The starting design is a helical minibinder of 90 residues that lies along the helices of its target, the copper-sensing transcriptional repressor CsoR from the Microgenomates group. Every structure and outcome here is predicted, and none rests on a binding measurement.

Target sequence: MQKAVKANALKRLKSAKGHLDHVIRQIEQETYCIDILQQSLAVQSALRAVDNIILKGHLEEHVSHAMHGKDQQKSIQEIVDVFEKARK

Starting design: SEESDREWAEALREEYDAELDALKTLFAVLKRFGMAKPLRRIVRDRVEELEEAARRTRSPILRRFYRETAEEYREFLEEVEEFLEEEEAQ

This is the structural model for those sequences.
Amino acid sequence: MQKAVKANALKRLKSAKGHLDHVIRQIEQETYCIDILQQSLAVQSALRAVDNIILKGHLEEHVSHAMHGKDQQKSIQEIVDVFEKARK
Amino acid sequence: SEESDREWAEALREEYDAELDALKTLFAVLKRFGMAKPLRRIVRDRVEELEEAARRTRSPILRRFYRETAEEYREFLEEVEEFLEEEEAQ
Repeated sequence: MQKAVKANALKRLKSAKGHLDHVIRQIEQETYCIDILQQSLAVQSALRAVDNIILKGHLEEHVSHAMHGKDQQKSIQEIVDVFEKARK
Repeated sequence: SEESDREWAEALREEYDAELDALKTLFAVLKRFGMAKPLRRIVRDRVEELEEAARRTRSPILRRFYRETAEEYREFLEEVEEFLEEEEAQ
């Protein structure tokens, strides 16, 4: 994983962790349940953004490394399959 | 509440921006290997999902977000379709 991709993913993931801690506090304070659910969904969305950042970084590494053409098409097809199956 | 909807839309904006960026990167890679054909269906399905979400939500804020995001994905879909049509014509 490239250094910049790792740093960005970690920064965003740590932010999502902090947001999740807030959701925990909302439960402890007995905040209105619909508000809690909406914040939980926002955390999930943030995690999916991190997933896509990592996937993009993986694709970029395969392009840089993959110019030799052996199992490249198979690896790229695996990534395509992930996008086809990752429908919410 | 409007405040909760705006916060949720911001989180969704980050998610969909990251996904579209990743799909555009995938498109660039797939073009180099002649493997772009499956991307048409992937992006088309995403457009349909966003349009459905726009229809189902009662939130005007989320509805506008979904419509705008669907338009962004549709523009990308058109780019993918144009490429594939040119490739098939050769």

The binder's first helix supplies most of the interface. Its early turns meet a largely polar surface, with Trp8 against target Leu41 and Glu14 paired with target Arg12. Further along, binder Ala22, Leu23, Leu26, Val29 and Leu30 cover a hydrophobic patch formed by target Leu59, Val63, Ile76, Val80 and Phe83. The binder's second helix borders this patch with Met35, Pro38 and Ile42.

The first design carries p.Phe33Tyr, at a ring that rests on target Gln72, Gln73 and Ile76. It scores level with the start, which remains the current lead. The tyrosine hydrogen-bonds to Gln72 but leaves Gln73, perhaps an even trade.

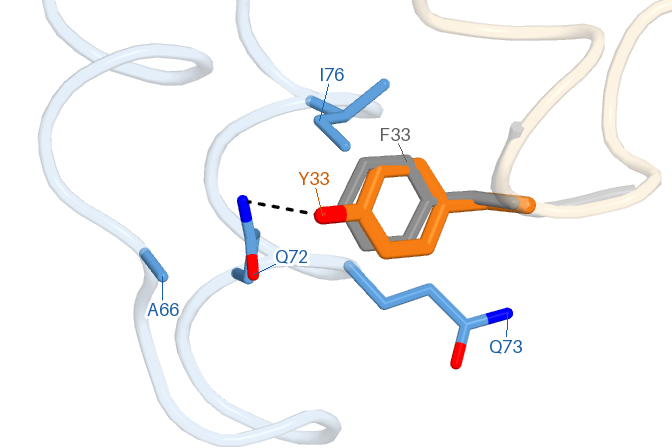
The p.Phe33Tyr change, with the old side chain gray, the new one orange, and target residues including Gln72, Gln73 and Ile76 blue. Only one of the repeated predictions is pictured each time, with dashes for its possible hydrogen bonds; the text goes by what most predictions agree on, which may be fewer bonds.

Next come p.Tyr16Ile, p.Asp21Ser, p.Leu30Phe and p.Phe33Ala. Binder Tyr16 has no lasting target contact, Asp21 forms a salt bridge with target Lys56, Leu30 touches target Val80, and Phe33 sits as before. The design scores below the current lead. Phe30 reaches target Ile76 as well as Val80, but the salt bridge disappears and Ala33 only grazes the surface, so the losses may outweigh the added packing.

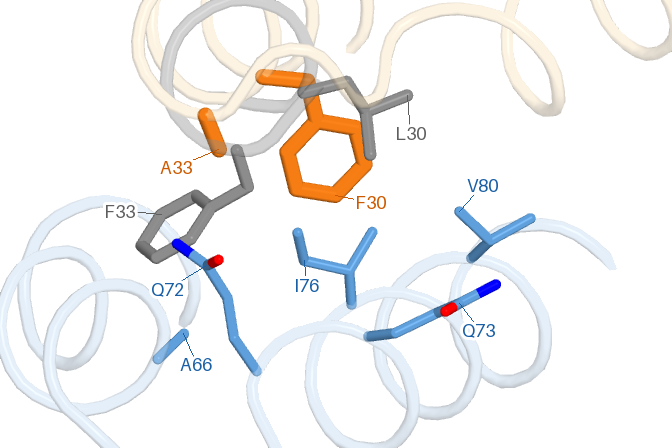
The p.Phe33Ala and p.Leu30Phe changes beside target Gln72, Ile76 and Val80.

The change p.Ala22Leu enlarges a side chain that touches target Phe83. Predicted binding is essentially unchanged, and the alanine stays. Leucine adds target Asn52, Leu55 and Lys56, but binder Glu19 loses Asn52 and binder Leu26 loses Phe83, which suggests that packing is merely redistributed.

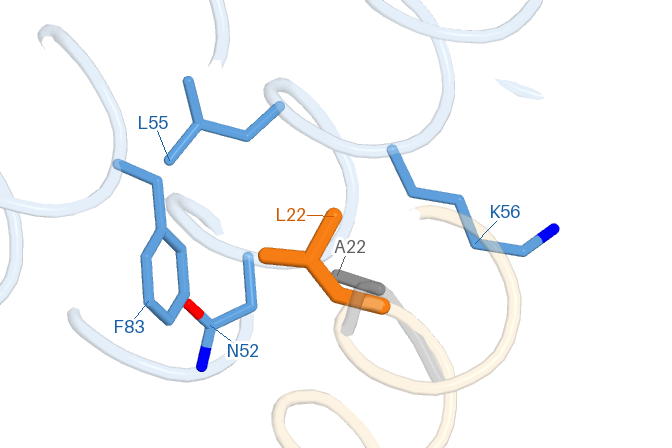
The p.Ala22Leu change among target Asn52, Leu55, Lys56 and Phe83.

With p.Trp8Tyr, a smaller aromatic ring replaces the indole on target Leu41. This design is expected to be a stronger binder and becomes the current lead. Tyr8 contacts target Gln38 and Ala42 as well as Leu41, while binder Asp5 gains a hydrogen bond to Gln38 and the backbone of binder Leu12 gains one to target Ser45. The smaller ring probably lets this end of the helix seat more closely.

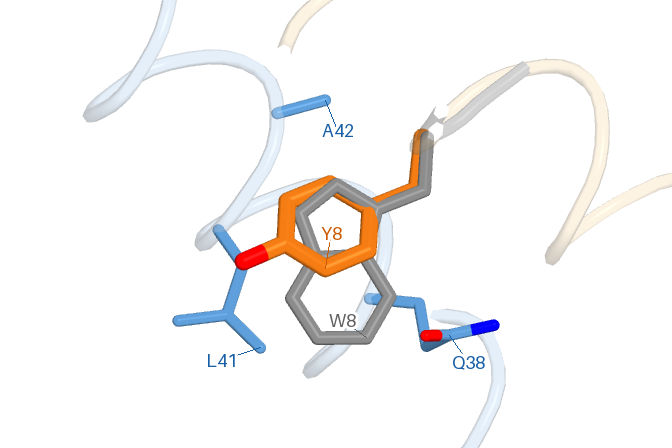
The p.Trp8Tyr change against target Gln38, Leu41 and Ala42.

On the Tyr8 background, p.Ala22Leu returns, at an alanine now touching target Lys56 and Phe83. The result is a near tie, and the change is not kept. Leucine again reaches target Asn52 and Leu55 while binder Leu26 comes off Phe83, apparently much the same exchange.

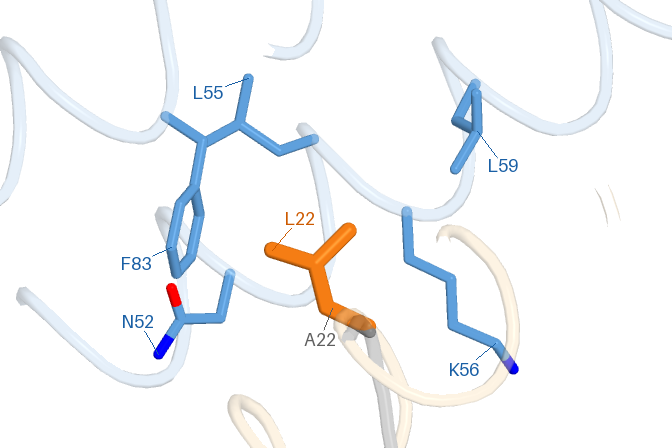
The p.Ala22Leu change with target Asn52, Leu55, Lys56, Leu59 and Phe83.

Another design combines p.Ala11Ser, p.Leu26Arg and p.Leu62Phe. Binder Ala11 meets target Ala42 and Ser45, Leu26 lies on target Leu59, Val80 and Phe83, and Leu62, in the binder's third helix, has no regular target partner. It scores far below the current lead, and its placement on the target is uncertain. A charge in the hydrophobic patch is the likeliest cause, though the other changes may contribute.

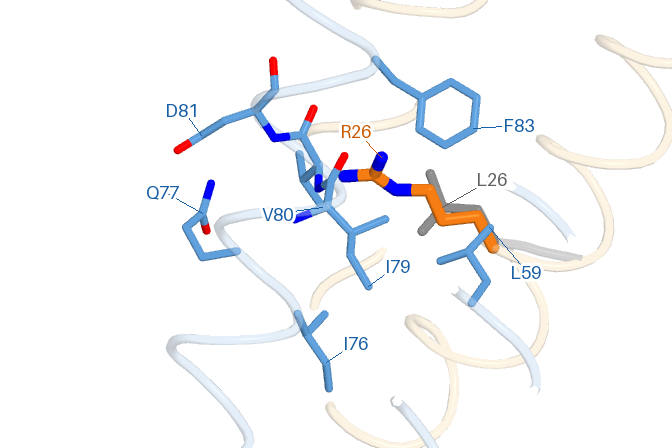
The p.Leu26Arg change, overlaid on the earlier pose near target Leu59, Val80 and Phe83.

The change p.Leu30Met puts a more flexible side chain where leucine touches target Val80. It scores about the same, so the current lead stands. Methionine contacts target Ile76 instead, seemingly swapping one hydrophobic partner for an equivalent one.

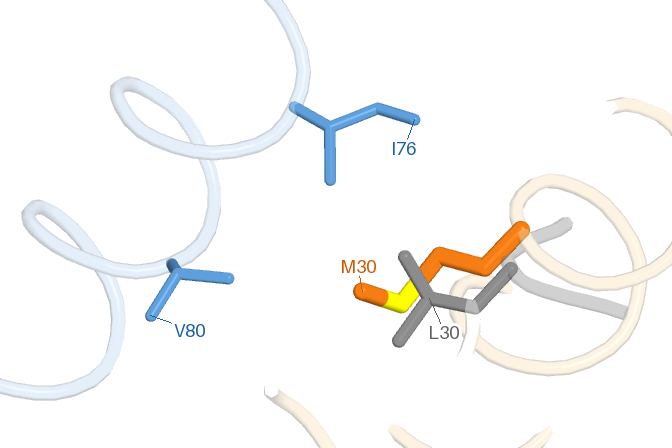
The p.Leu30Met change beside target Ile76 and Val80.

The next set is p.Ser4Glu, p.Tyr16Phe, p.Asp21Gly and p.Met35His. Binder Ser4 hydrogen-bonds to target Gln38, Tyr16 lacks a stable contact, Asp21 pairs with target Lys56, and Met35 lies against target Gln73, Ile76 and Gln77. A weaker binder is expected. Glu4 sits near the like charge of target Asp35, Gly21 gives up the salt bridge, and His35 loses Gln77. Any of these could be responsible.

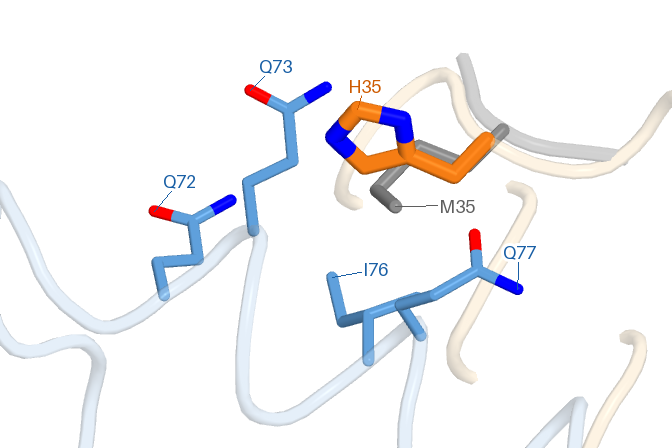
The p.Met35His change near target Gln73, Ile76 and Gln77.

Together, p.Glu19Pro, p.Val29Ala and p.Phe33Leu alter a glutamate on target Asn52, a valine on target Val63 and Ile76, and a ring also on Ile76. The design scores far below the current lead. Pro19 still touches Asn52, Ala29 trades its partners for target Met67, and Leu33 spreads over Ile76 and its neighbours. Proline may distort the main binding helix, which would fit binder Ser4 losing target Gln38 and binder Leu26 losing target Leu59.

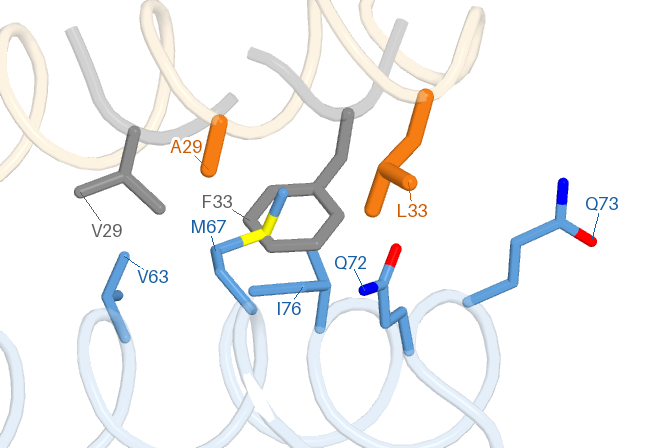
The p.Phe33Leu and p.Val29Ala changes with target Val63, Met67 and Ile76.

In the design with p.Tyr8Phe, p.Ala18Lys, p.Ala22Ser and p.Leu23Phe, the outgoing tyrosine touches target Gln38, Leu41 and Ala42. Binder Ala18 faces target Ala49, Ala22 meets target Lys56 and Phe83, and binder Leu23 shares Phe83. Predicted binding is much weaker, with no reliable arrangement of the complex to explain it. Lysine may crowd a close approach between helices, but the effect of removing the tyrosine hydroxyl cannot be separated out.

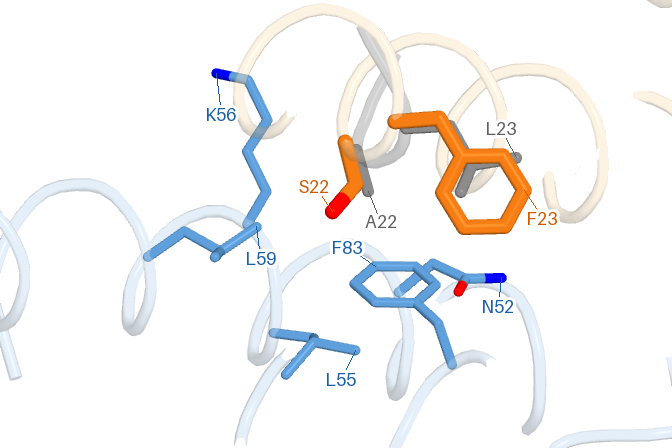
The p.Ala22Ser and p.Leu23Phe changes, superimposed on the earlier pose by target Lys56 and Phe83.

On its own, p.Tyr8Arg replaces the ring lying across target Gln38, Leu41 and Ala42. This scores below the current lead. Arginine keeps only Leu41, and the hydrogen bonds from binder Asp5 to Gln38 and from the binder backbone to target Ser45 vanish. A flexible, charged chain seems to seat the helix less well than tyrosine does.

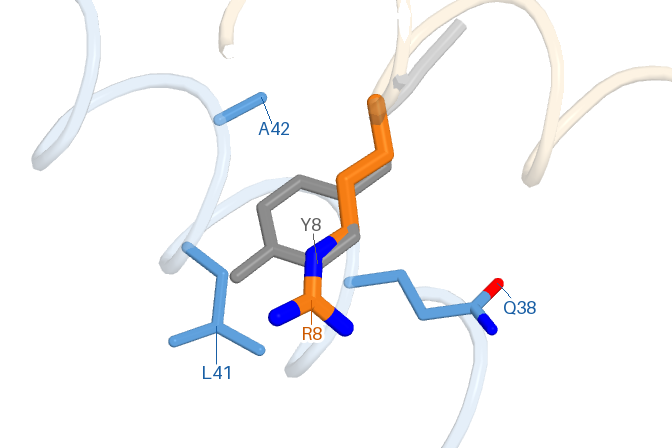
The p.Tyr8Arg change against target Gln38, Leu41 and Ala42.

The changes p.Glu15Phe, p.Leu26Tyr and p.Leu30Pro arrive together. Binder Glu15 hydrogen-bonds to target Ser45 and pairs with target Arg48, while the leucines cover target Leu59, Val80 and Phe83. The design is expected to be a far weaker binder, and it cannot be placed with confidence. Lost polar bonds, a hydroxyl in the hydrophobic patch and a proline within the helix are all plausible causes.

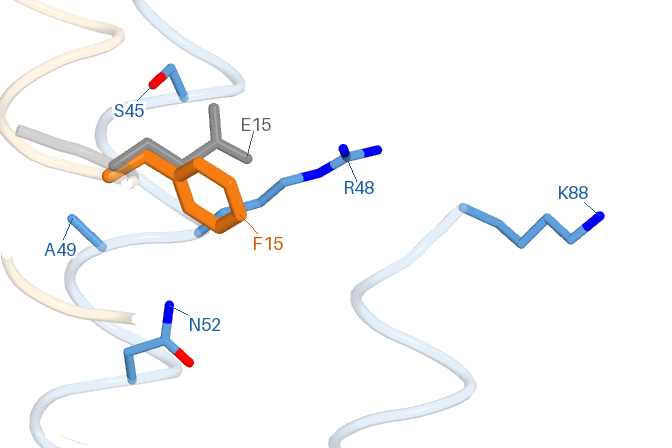
The p.Glu15Phe change near target Ser45, Arg48 and Asn52.

Then p.Tyr8Arg reappears with p.Glu19Ala and p.Arg32Met. Binder Tyr8 occupies its site around target Leu41, Glu19 touches target Asn52, and Arg32 brushes target Met67. This scores far below the current lead and yields no trustworthy binding geometry. The arginine at position 8 probably contributes, as it does alone, but the larger drop suggests the other changes matter too.

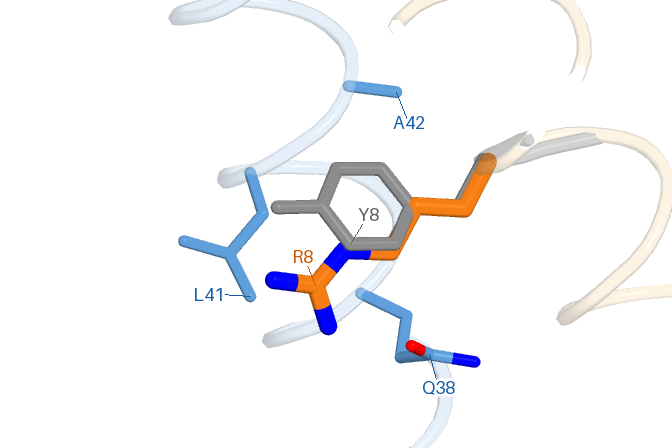
The p.Tyr8Arg change, placed on the earlier pose beside target Gln38, Leu41 and Ala42.

Another combination is p.Leu12Val, p.Glu15Arg and p.Leu26Phe. The backbone of binder Leu12 bonds to target Ser45, Glu15 engages target Ser45 and Arg48, and Leu26 sits in the hydrophobic patch. The design is predicted to bind more weakly. Phe26 extends to target Ile76 and Ile79, but Val12 loses the backbone bond and Arg15 puts a positive charge beside Arg48. That repulsion may outweigh any benefit from the ring.

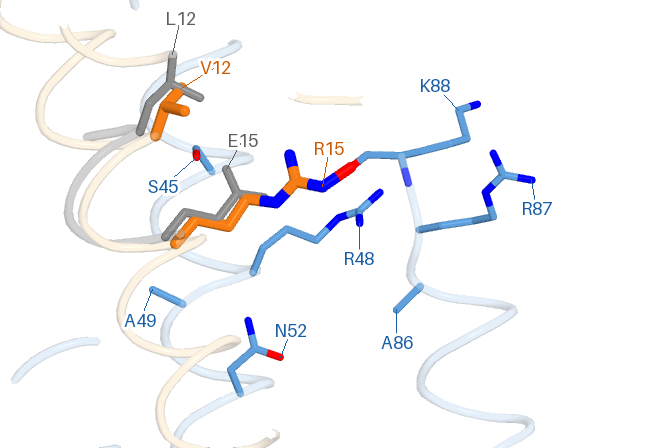
The p.Glu15Arg and p.Leu12Val changes with target Ser45, Arg48, Asn52 and Lys88.

The single change p.Glu7Tyr replaces a glutamate hydrogen-bonded to target Gln39. It scores on a par with the current lead and is not retained. Tyrosine makes only glancing contact with Gln39, so that hydrogen bond appears to contribute little.

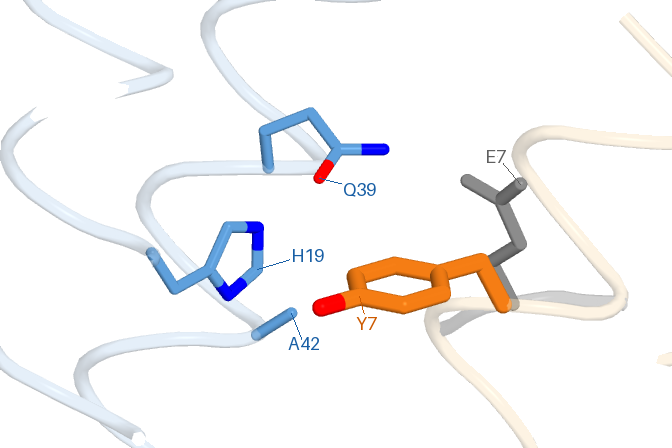
The p.Glu7Tyr change near target His19, Gln39 and Ala42.

The changes p.Glu7Ile, p.Thr25Val and p.Phe33Tyr affect residues that contact target Gln39, Lys56 and Ile76, respectively. This design scores above the current lead and replaces it, carrying all three forward. Val25 reaches target Leu59 and Glu60 as well as Lys56, Tyr33 adds target Gln72, and Ile7 only skims the surface. Binder Arg32 gains a hydrogen bond to the backbone of target Val63, although binder Asp21 loses its salt bridge. Exchanging threonine's hydroxyl for a methyl beside the hydrophobic patch is an attractive explanation, but no design isolates it.

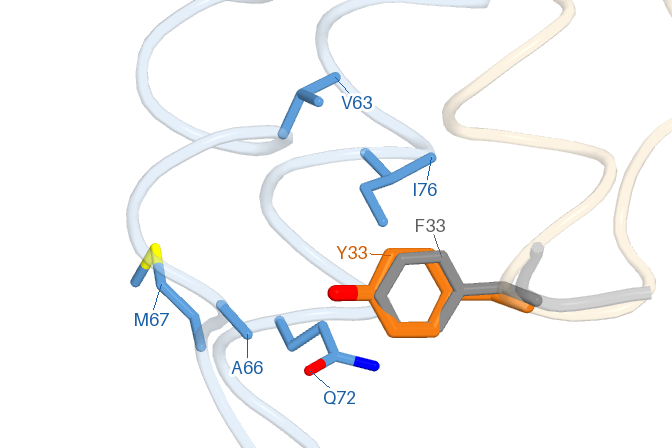
The p.Phe33Tyr change among target Val63, Met67, Gln72 and Ile76.

Next are p.Leu23Phe, p.Val29Leu, p.Arg41Tyr and p.Ile42Thr. Binder Leu23 touches target Phe83, Val29 touches target Ile76, Arg41 pairs with target Glu84, and Ile42 rests on both Phe83 and Glu84. A much weaker binder is expected. Phe23 keeps Phe83 and Leu29 moves to target His62 and Val63, but Tyr41 disengages and Thr42 offers only a hydrogen bond to Glu84. Binder Leu26 also leaves Phe83, so poorer cover of that ring and the lost salt bridge may explain the fall.

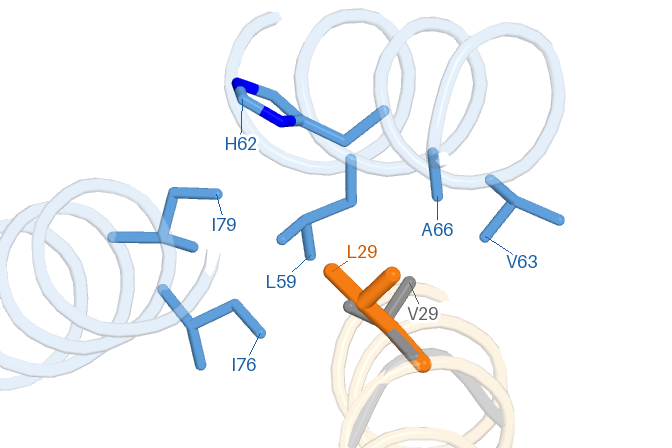
The p.Val29Leu change beside target His62, Val63 and Ile76.

A further design joins p.Glu19Gly, p.Ala22Leu, p.Val29Leu and p.Glu78Arg. The first three positions touch target Asn52, Lys56 and Ile76, respectively, while binder Glu78 has no persistent target contact. It scores above the current lead, and all four changes are kept. Leu22 spans target Asn52, Leu55, Lys56, Leu59 and Phe83, and Leu29 meets target His62 and Val63. Binder Gly19 scarcely reaches Asn52, and Arg78 gains no partner. Since Leu22 alone makes little difference, it may benefit from the room Gly19 leaves or from the other new side chains, but the credit cannot be assigned.

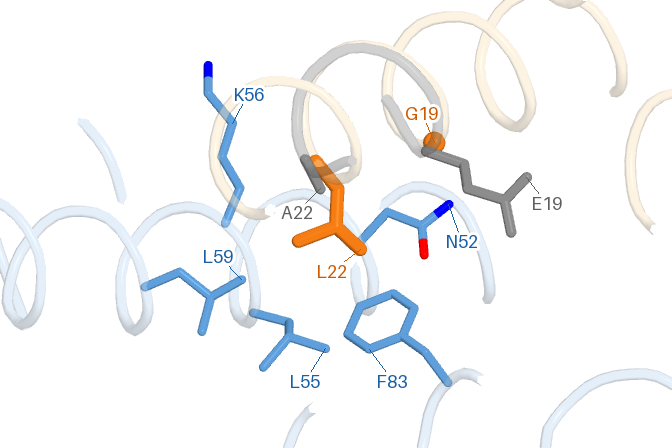
The p.Ala22Leu and p.Glu19Gly changes with target Asn52, Leu55, Lys56, Leu59 and Phe83.

That design is the best overall, scoring far above the start with a confidently modelled interface. It carries p.Glu7Ile, p.Trp8Tyr, p.Glu19Gly, p.Ala22Leu, p.Thr25Val, p.Val29Leu, p.Phe33Tyr and p.Glu78Arg.

Final design: SEESDRIYAEALREEYDAGLDLLKVLFALLKRYGMAKPLRRIVRDRVEELEEAARRTRSPILRRFYRETAEEYREFLREVEEFLEEEEAQ

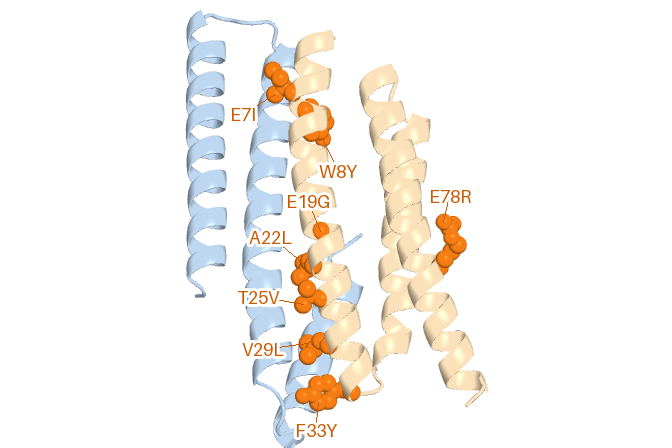
The whole final complex, with the target pale blue, the binder pale orange and side chains that differ from the start as orange spheres.

Against this target, the predictions favor a continuous helix that engages both the polar surface and the hydrophobic patch. At the polar end, the clearest preference is for tyrosine at binder position 8, over tryptophan or arginine, against target Gln38, Leu41 and Ala42. The better designs also keep alanine at binder positions 11 and 18, and glutamate at 14 and 15 opposite target Arg12 and Arg48. Binder position 7 appears permissive.

Over the patch, the predictions favor aliphatic side chains on the binder: leucine at 22, 23, 26, 29 and 30, and valine at 25, flanked by an aromatic ring at 33 and supported by Met35 and Ile42. Methionine is tolerated at 30. They disfavor proline within the first helix, a charge at binder position 26, like charges beside target Asp35 or Arg48, and polar replacements around target Phe83, although these warnings all come from combined changes and are less certain than the preference at position 8.